# Editing a minibinder against a pyrophosphokinase

The target is bacterial 2-amino-4-hydroxy-6-hydroxymethyldihydropteridine pyrophosphokinase.

Target sequence: MTAYVSLGANLGEPKRQLREALDRLAREEGLRVSALSSLYRTEPVGPVPQPPFLNAAAALDTPLSPRETLDALLRAERAMGRERTVRWGPRAIDLDLLLHGDSVVGEPGLVLPHPHMHERRFVLAPLAEIAPDAVHPVLGKSVAQLLAALSGEGGWVERLEGRW

Starting binder: MSDEDDFLEELLDFMYYFLIFLHMFRRRLSKASKDGGPEGKEEAEEVDELIERMSEMYRAIYRYLYRRKARREAQ

Modelled complex:
């Protein structure tokens, strides 16, 4: 089973934060990082000025259920993310579960596919790099199609060169 | 950010949840109809049509909200 995750950070040293998050996920029992996108520098949203984000997408091979997978992401977030001084301000790490196979889930605290992934260029651009043909089971479109359907919405993104 | 744009965003979130529910129901019909024959197949097709119509409406409202935001930024 393949799950897809969005990673984002803009606090302190965001690249180091993203690498630490991946290392923690790789140590989780039942998760294996099978693909990793480039880093993307992306437009912060919200009324408070803040540094640009670094974003990436990862594929996880896992036998875990959607809920178990989400719980692993939350454990990594809690271990790394501690403070938010303002709404929309810098934070240590954001890990979002985007897709878990073709699962469709609507439960408290767990909605799959992620309810906003199709609106967010900073999610879709990195995800399309590693999984352009993955299908959004609710909207019936591939990740590549969802990305192409964004015209001006979703904010600017810039793919960064080099391994990370 | 206008109050009307916020309302439309909330409406879209609500509609997305309805799409989730329709898909979950559709999948339950598929499991139940393995032994059901033509009656189950017809019901599944009706739900597929409902999902398609809801998906189209969802996308139309999303595009409307985007156009509203674009006009506001141009002013």
């Amino acid at each position: 089973m393949t799950a897809y995750v969005s990673l984002g950070a803009n606090l302190g040293e965001p690249k180091r934060q993203l690498r630490e998050a991946l290392d923690r996920l790789a140590r989780e029992e039942g998760l294996r990082v099978s693909a990793l996108s480039s880093l993307y520098r992306t437009e912060p949203v919200g009324p408070v000025p803040q540094p640009p984000f670094l974003n990436a997408a990862a594929a996880l091979d896992t036998p875990l259920s959607p809920r178990e997978t989400l719980d692993a992401l939350l454990r990594a977030e809690r271990a790394m993310g501690r403070e938010r001084t303002v709404r929309w301000g810098p934070r240590a790490i954001d890990l979002d579960l985007l897709l878990h196979g073709d699962s469709v889930v609507g439960e408290p605290g767990l909605v799959l596919p992620h309810p906003h992934m199709h609106e967010r260029r900073f999610v879709l651009a990195p995800l399309a790099e590693i999984a352009p043909d993955a299908v959004h089971p609710v909207l019936g479109k591939s990740v590549a199609q969802l990305l192409a359907a964004l015209s001006g919405e979703g904010g600017w993104v810039e793919r960064l060169e080099g391994r990370w | 950010m206008s109050d009307e744009d916020d309302f439309l965003e909330e409406l879209l979130d609500f509609m997305y949840y309805f799409l989730i529910f329709l898909h979950m129901f559709r999948r339950r019909l598929s499991k139940a109809s393995k032994d059901g024959g033509p009656e189950g197949k017809e019901e599944a097709e009706e739900v597929d049509e409902l999902i398609e119509r809801m998906s189209e409406m969802y996308r139309a409202i999303y595009r409307y909200l985007y156009r509203r935001k674009a006009r506001r930024e141009a002013q």

All structures and outcomes here are computed predictions, with no experiment to confirm them.

## Y to Q at position 16, Y to T at position 58

Problem: Is this variant predicted to bind better or worse than the starting design?

Solution: Far worse. Binder Y16 hydrogen-bonds to the target's P113 backbone and rests against its P115, H118 and H136. Binder Y58 hydrogen-bonds to target H118 and touches L139. The variant has no reliable placement, perhaps because smaller polar side chains cannot replace these rings.

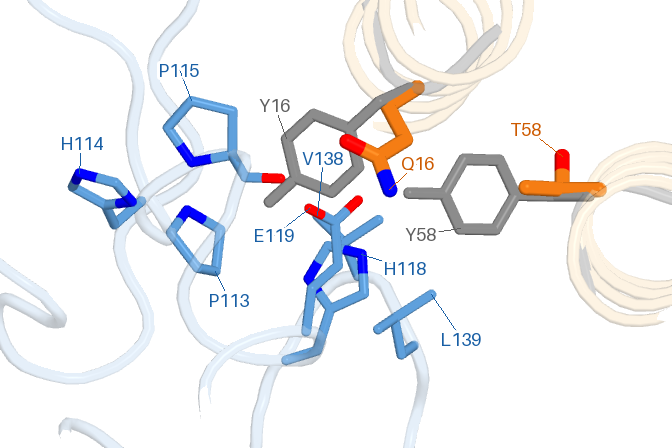
Y to Q at position 16 and Y to T at position 58 (old gray, new orange), overlaid on the earlier pose near target P113, P115 and H118 (blue). The close-ups each come from a single predicted structure, whose polar contacts are dashed; a bond that most other predictions lack is treated as absent in the text.

## L to Y at position 19, R to M at position 59

Problem: Do these edits leave predicted binding better or worse?

Solution: Much worse, with no dependable pose. Beforehand, binder L19 packs against target V138, while binder R59 only grazes target L139. Either edit could be responsible.

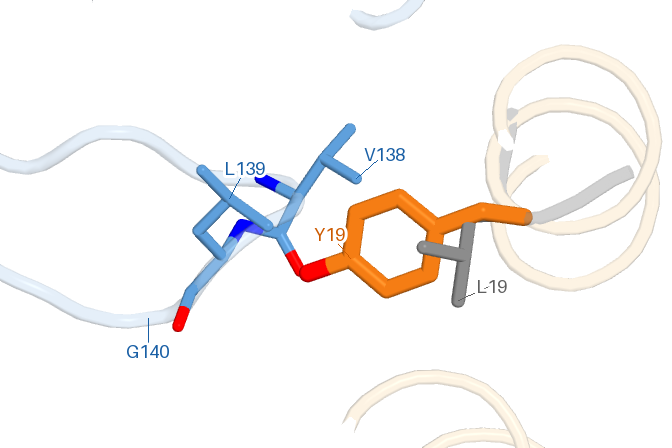
L to Y at position 19, overlaid on the earlier pose near target V138 and L139.

## Y to E at position 17

Problem: Does this edit undermine the modelled interface?

Solution: Yes, severely, leaving the binder's placement uncertain. Binder Y17 has no consistent target contact in the starting design, so contacts do not explain the loss.

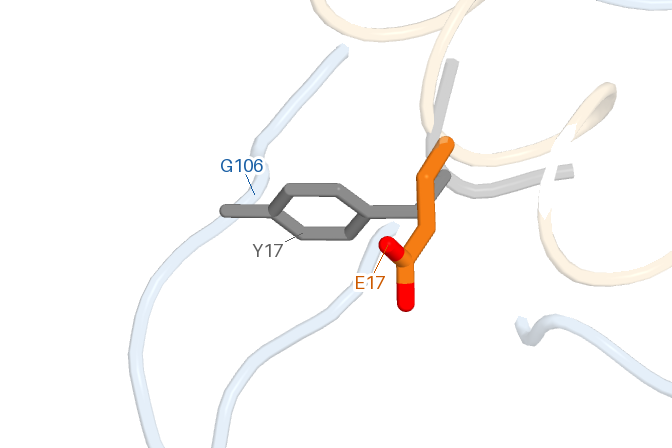
Y to E at position 17, near target G106.

## H to Q at position 23, R to E at position 27

Problem: If you order this variant, should you expect stronger or weaker binding?

Solution: Far weaker, by prediction. Binder H23 and R27 both lie against target V104 and hydrogen-bond to the backbones of target V138 and D102, respectively. No convincing pose remains. Glutamate may be repelled by target D102, though neither edit is tested alone.

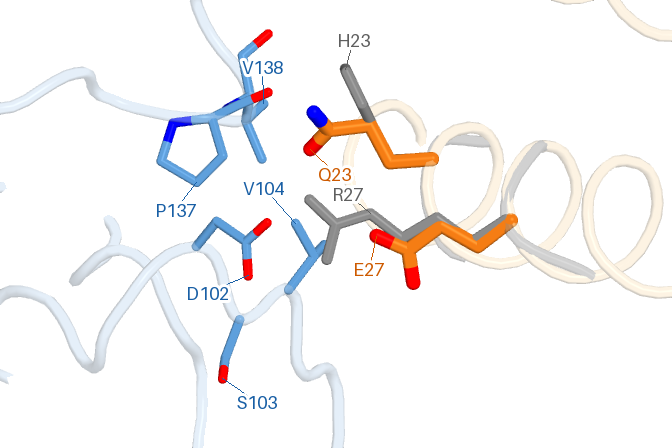
H to Q at position 23 and R to E at position 27, overlaid on the earlier pose near target D102, V104 and V138.

## L to F at position 19

Problem: Is computed binding better or worse with this edit?

Solution: Far worse, with no settled placement. Phenylalanine is hydrophobic like leucine, so the binder's contact with target V138 probably depends on shape and tolerates a rigid ring poorly.

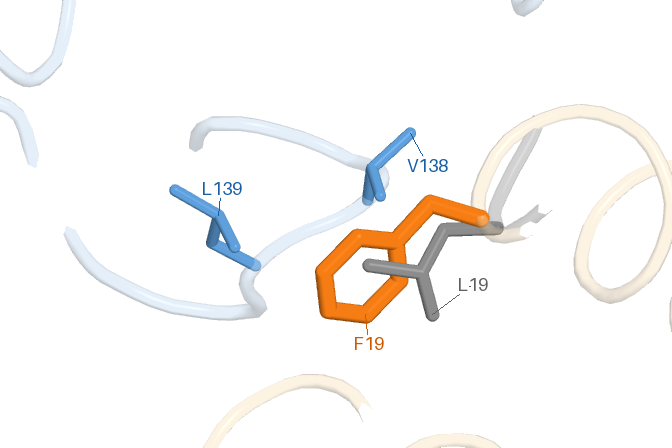
L to F at position 19, near target V138 and L139.

## R to Y at position 27

Problem: Does this edit undercut the best design so far?

Solution: Yes, predicted binding drops sharply and the pose becomes unreliable. A bulky ring may not fit where the binder's flexible arginine lies along target V104 and reaches the D102 backbone.

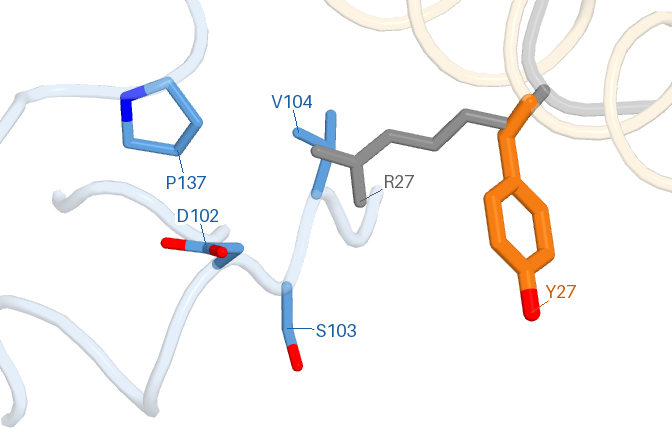
R to Y at position 27, near target D102 and V104.

## R to F at position 59, Y to R at position 66

Problem: Should this variant bind better or worse than the best design so far?

Solution: Better; predicted binding improves, and both edits carry forward. Binder F59 packs against target L139 and K141, where arginine only brushed L139. Binder R66 trades tyrosine's hydrogen bond to the target's G152 backbone for one to its L150 backbone, adding a salt bridge to target E153. Both nonpolar packing and charge pairing may contribute.

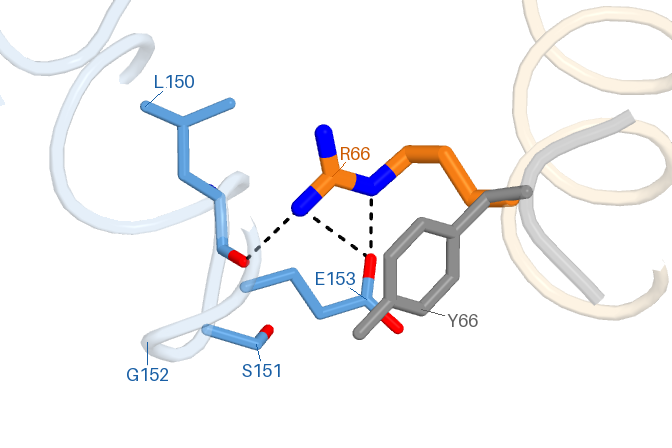
Y to R at position 66, near target L150 and E153.

## R to N at position 27, Y to S at position 62

Problem: Do these edits strengthen or weaken predicted binding?

Solution: Neither; it looks about equal, and they are not kept. The shorter side chains give up target D102 and V104 (position 27) and target E119 (position 62), and binder R66 loses its backbone hydrogen bond. These contacts appear dispensable here.

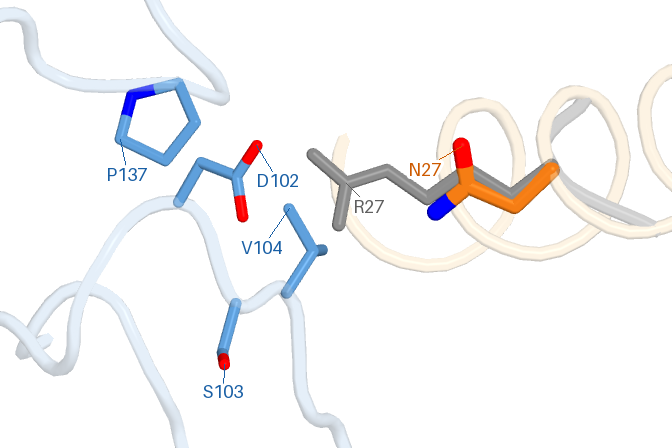
R to N at position 27, near target D102 and V104.

## L to K at position 19

Problem: Does this edit undermine the predicted fit?

Solution: Yes, badly, and no trustworthy pose emerges. Replacing the binder's leucine beside hydrophobic target V138 probably puts a charge where it is costly to bury.

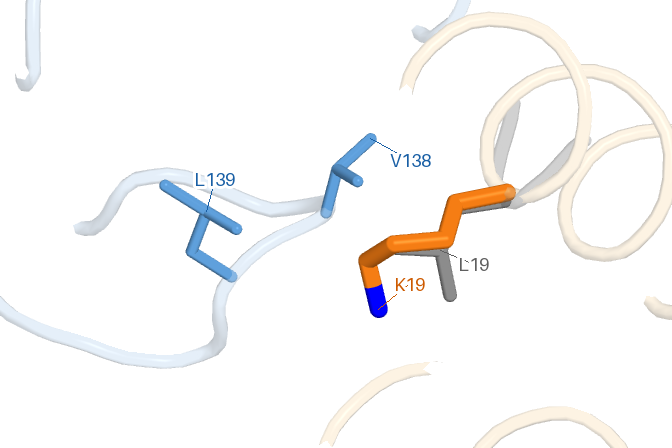
L to K at position 19, near target V138 and L139.

## I to H at position 20, Y to V at position 58

Problem: Would ordering this variant get you a better or worse predicted binder?

Solution: A far worse one, with uncertain placement. Binder I20 had packed against target V104 and V111, which may disfavor polar histidine. Valine also cannot reproduce binder Y58's hydrogen bond to target H118. Either could matter.

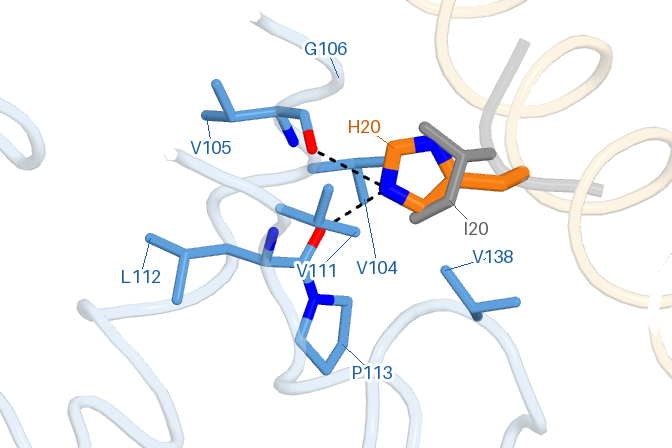
I to H at position 20, near target V104 and V111.

## E to K at position 9, I to V at position 20

Problem: Do these edits leave modelled binding better or worse?

Solution: Better, and both are kept. Binder position 9 has no steady partner before or after. Binder V20 retains target V104 but loses V111, and binder Y58 stops packing against target H118. The contacts leave the gain unexplained.

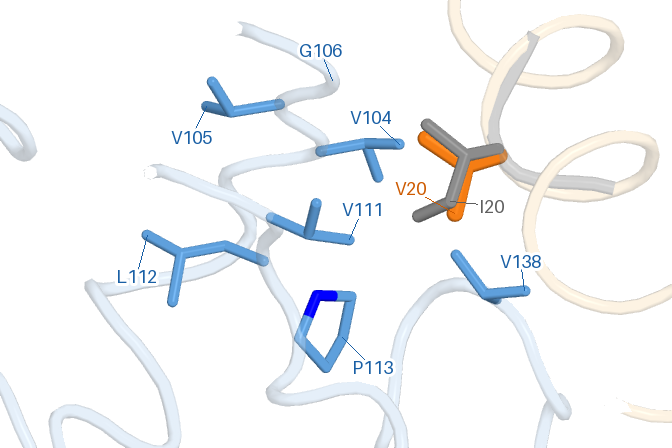
I to V at position 20, near target V104 and V111.

## Y to Q at position 16, R to F at position 66

Problem: Do these edits erode what the best design so far does well?

Solution: Yes, predicted binding falls steeply, without a credible pose. The binder loses both its ring against target P115, H118, H136 and V138 and the charge that pairs with target E153.

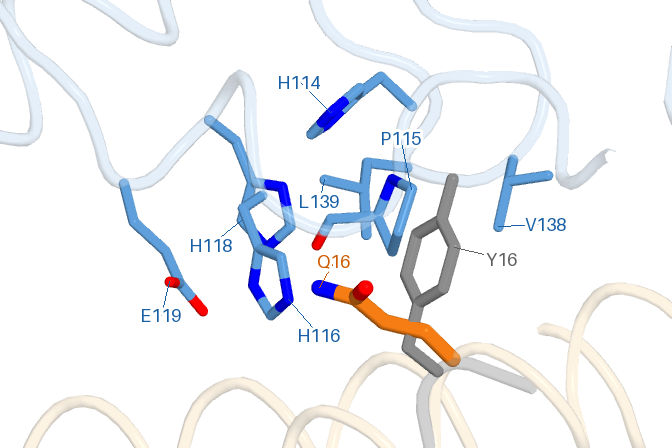
Y to Q at position 16, overlaid on the earlier pose near target P115 and H118.

## E to R at position 10

Problem: Is this variant expected to bind better or worse?

Solution: Neither; the prediction is about the same, and the edit is dropped. Neither side chain steadily touches the target, which may be why reversing the charge matters little.

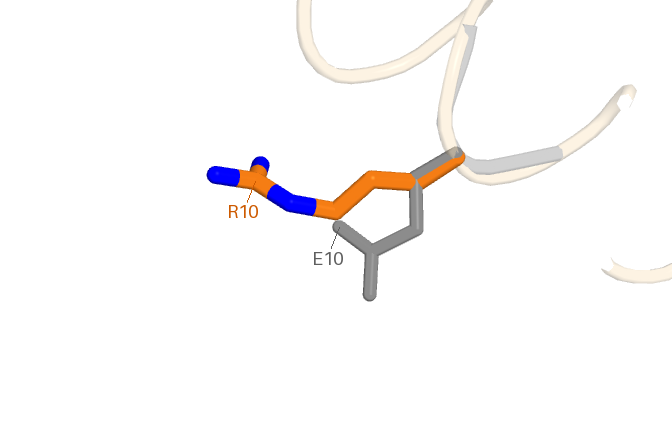
E to R at position 10, with no target residue close enough to draw.

## Y to S at position 16, R to Y at position 66

Problem: Does predicted binding rise or fall with these edits?

Solution: It falls a long way, and placement becomes doubtful. Serine is probably too small to cover target P115, H118 and H136, while tyrosine cannot form the salt bridge to target E153.

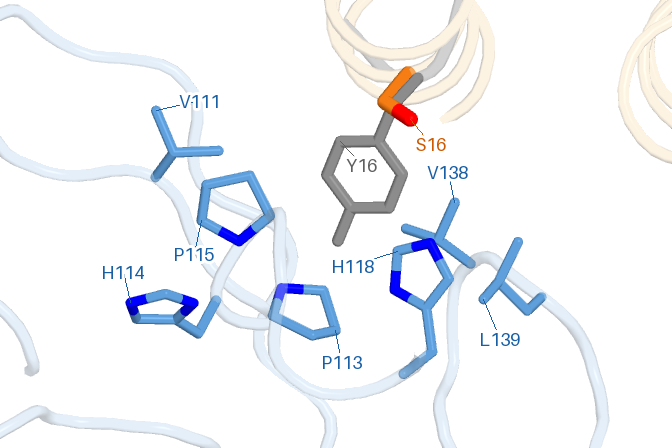
Y to S at position 16, overlaid on the earlier pose near target P113, P115 and H118.

## R to N at position 66

Problem: Does this edit undermine predicted binding?

Solution: No, it keeps pace, though it is not adopted. Binder N66 merely skims target S151, giving up bonds to the target's A149 backbone and E153. This tolerance suggests that position 16 drives the losses when both positions change.

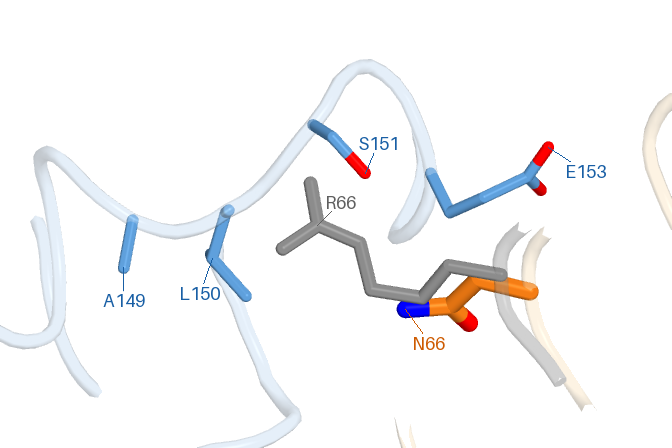
R to N at position 66, near target A149, S151 and E153.

## S to T at position 55

Problem: Before ordering this variant, would you expect better or worse binding?

Solution: Better; computed binding improves, and the edit stays. Binder S55 has no steady contact, whereas T55 lightly touches target V138 and L139, and binder Y58 packs against target H118 again. The added methyl group may help seat the second helix.

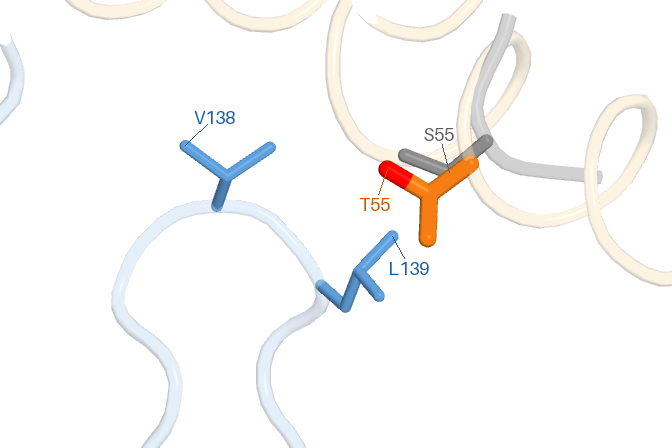
S to T at position 55, near target V138 and L139.

## F to L at position 59, R to A at position 66

Problem: Is predicted binding better or worse after these edits?

Solution: About equal, so neither is kept. Binder L59 only grazes target L139 and K141, and binder A66 loses arginine's hydrogen bonds and salt bridge. Binder T55 now packs against target L139, possibly compensating.

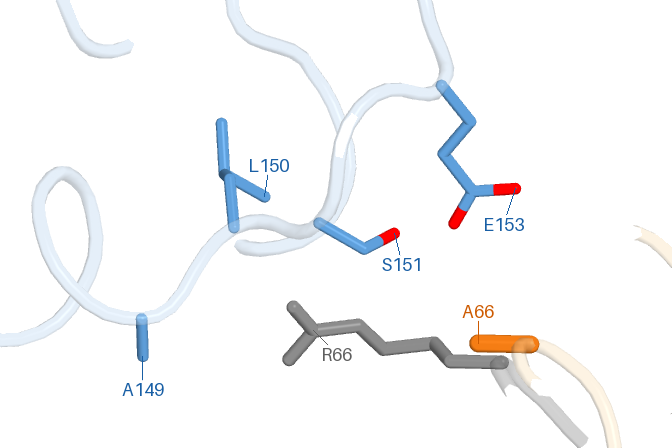
R to A at position 66, near target S151 and E153.

## Y to M at position 17, Y to S at position 62

Problem: Do these edits undermine the best design so far?

Solution: No, they improve its predicted binding, and both are kept. Binder M17 rests on target V111, as Y17 does by this stage. Binder S62 sheds faint contacts with target H118, E119 and L150, and binder Y16 loses target V138. These changes do not readily explain the gain.

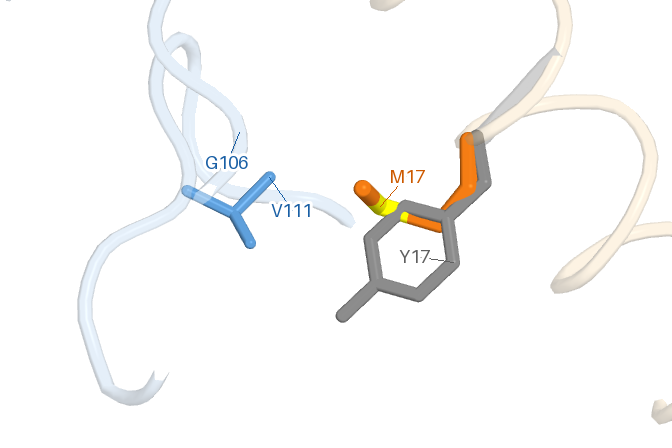
Y to M at position 17, near target G106 and V111.

## What this target wants from a binder

The best design overall: MSDEDDFLKELLDFMYMFLVFLHMFRRRLSKASKDGGPEGKEEAEEVDELIERMTEMYFAISRYLRRRKARREAQ

It carries K9, M17, V20, T55, F59, S62 and R66, has a confidently modelled interface, and is predicted to bind far better than the starting design.

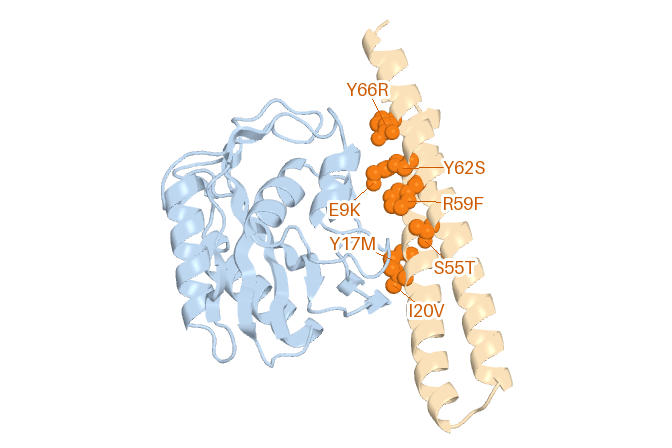
The final complex, with the target pale blue, the binder pale orange and changed side chains as orange spheres.

The predictions favor tyrosines at binder positions 16 and 58, combining ring packing with hydrogen bonds around target P113 and H118, although neither is edited alone. They also favor binder L19 against target V138, a compact hydrophobic residue at position 20 against target V104, and binder H23 spanning both valines.

Around this core, threonine is favored at position 55. Binder F59 and R66 help as a pair but prove replaceable, and position 62 needs no ring. In the final model, binder K9 hydrogen-bonds to target H116 and pairs with target E119, which also lies near the like charge of binder D13.

The predictions argue against aromatic residues or lysine at binder position 19, glutamate at position 17, tyrosine at position 27, and shrinking the tyrosines at positions 16 and 58.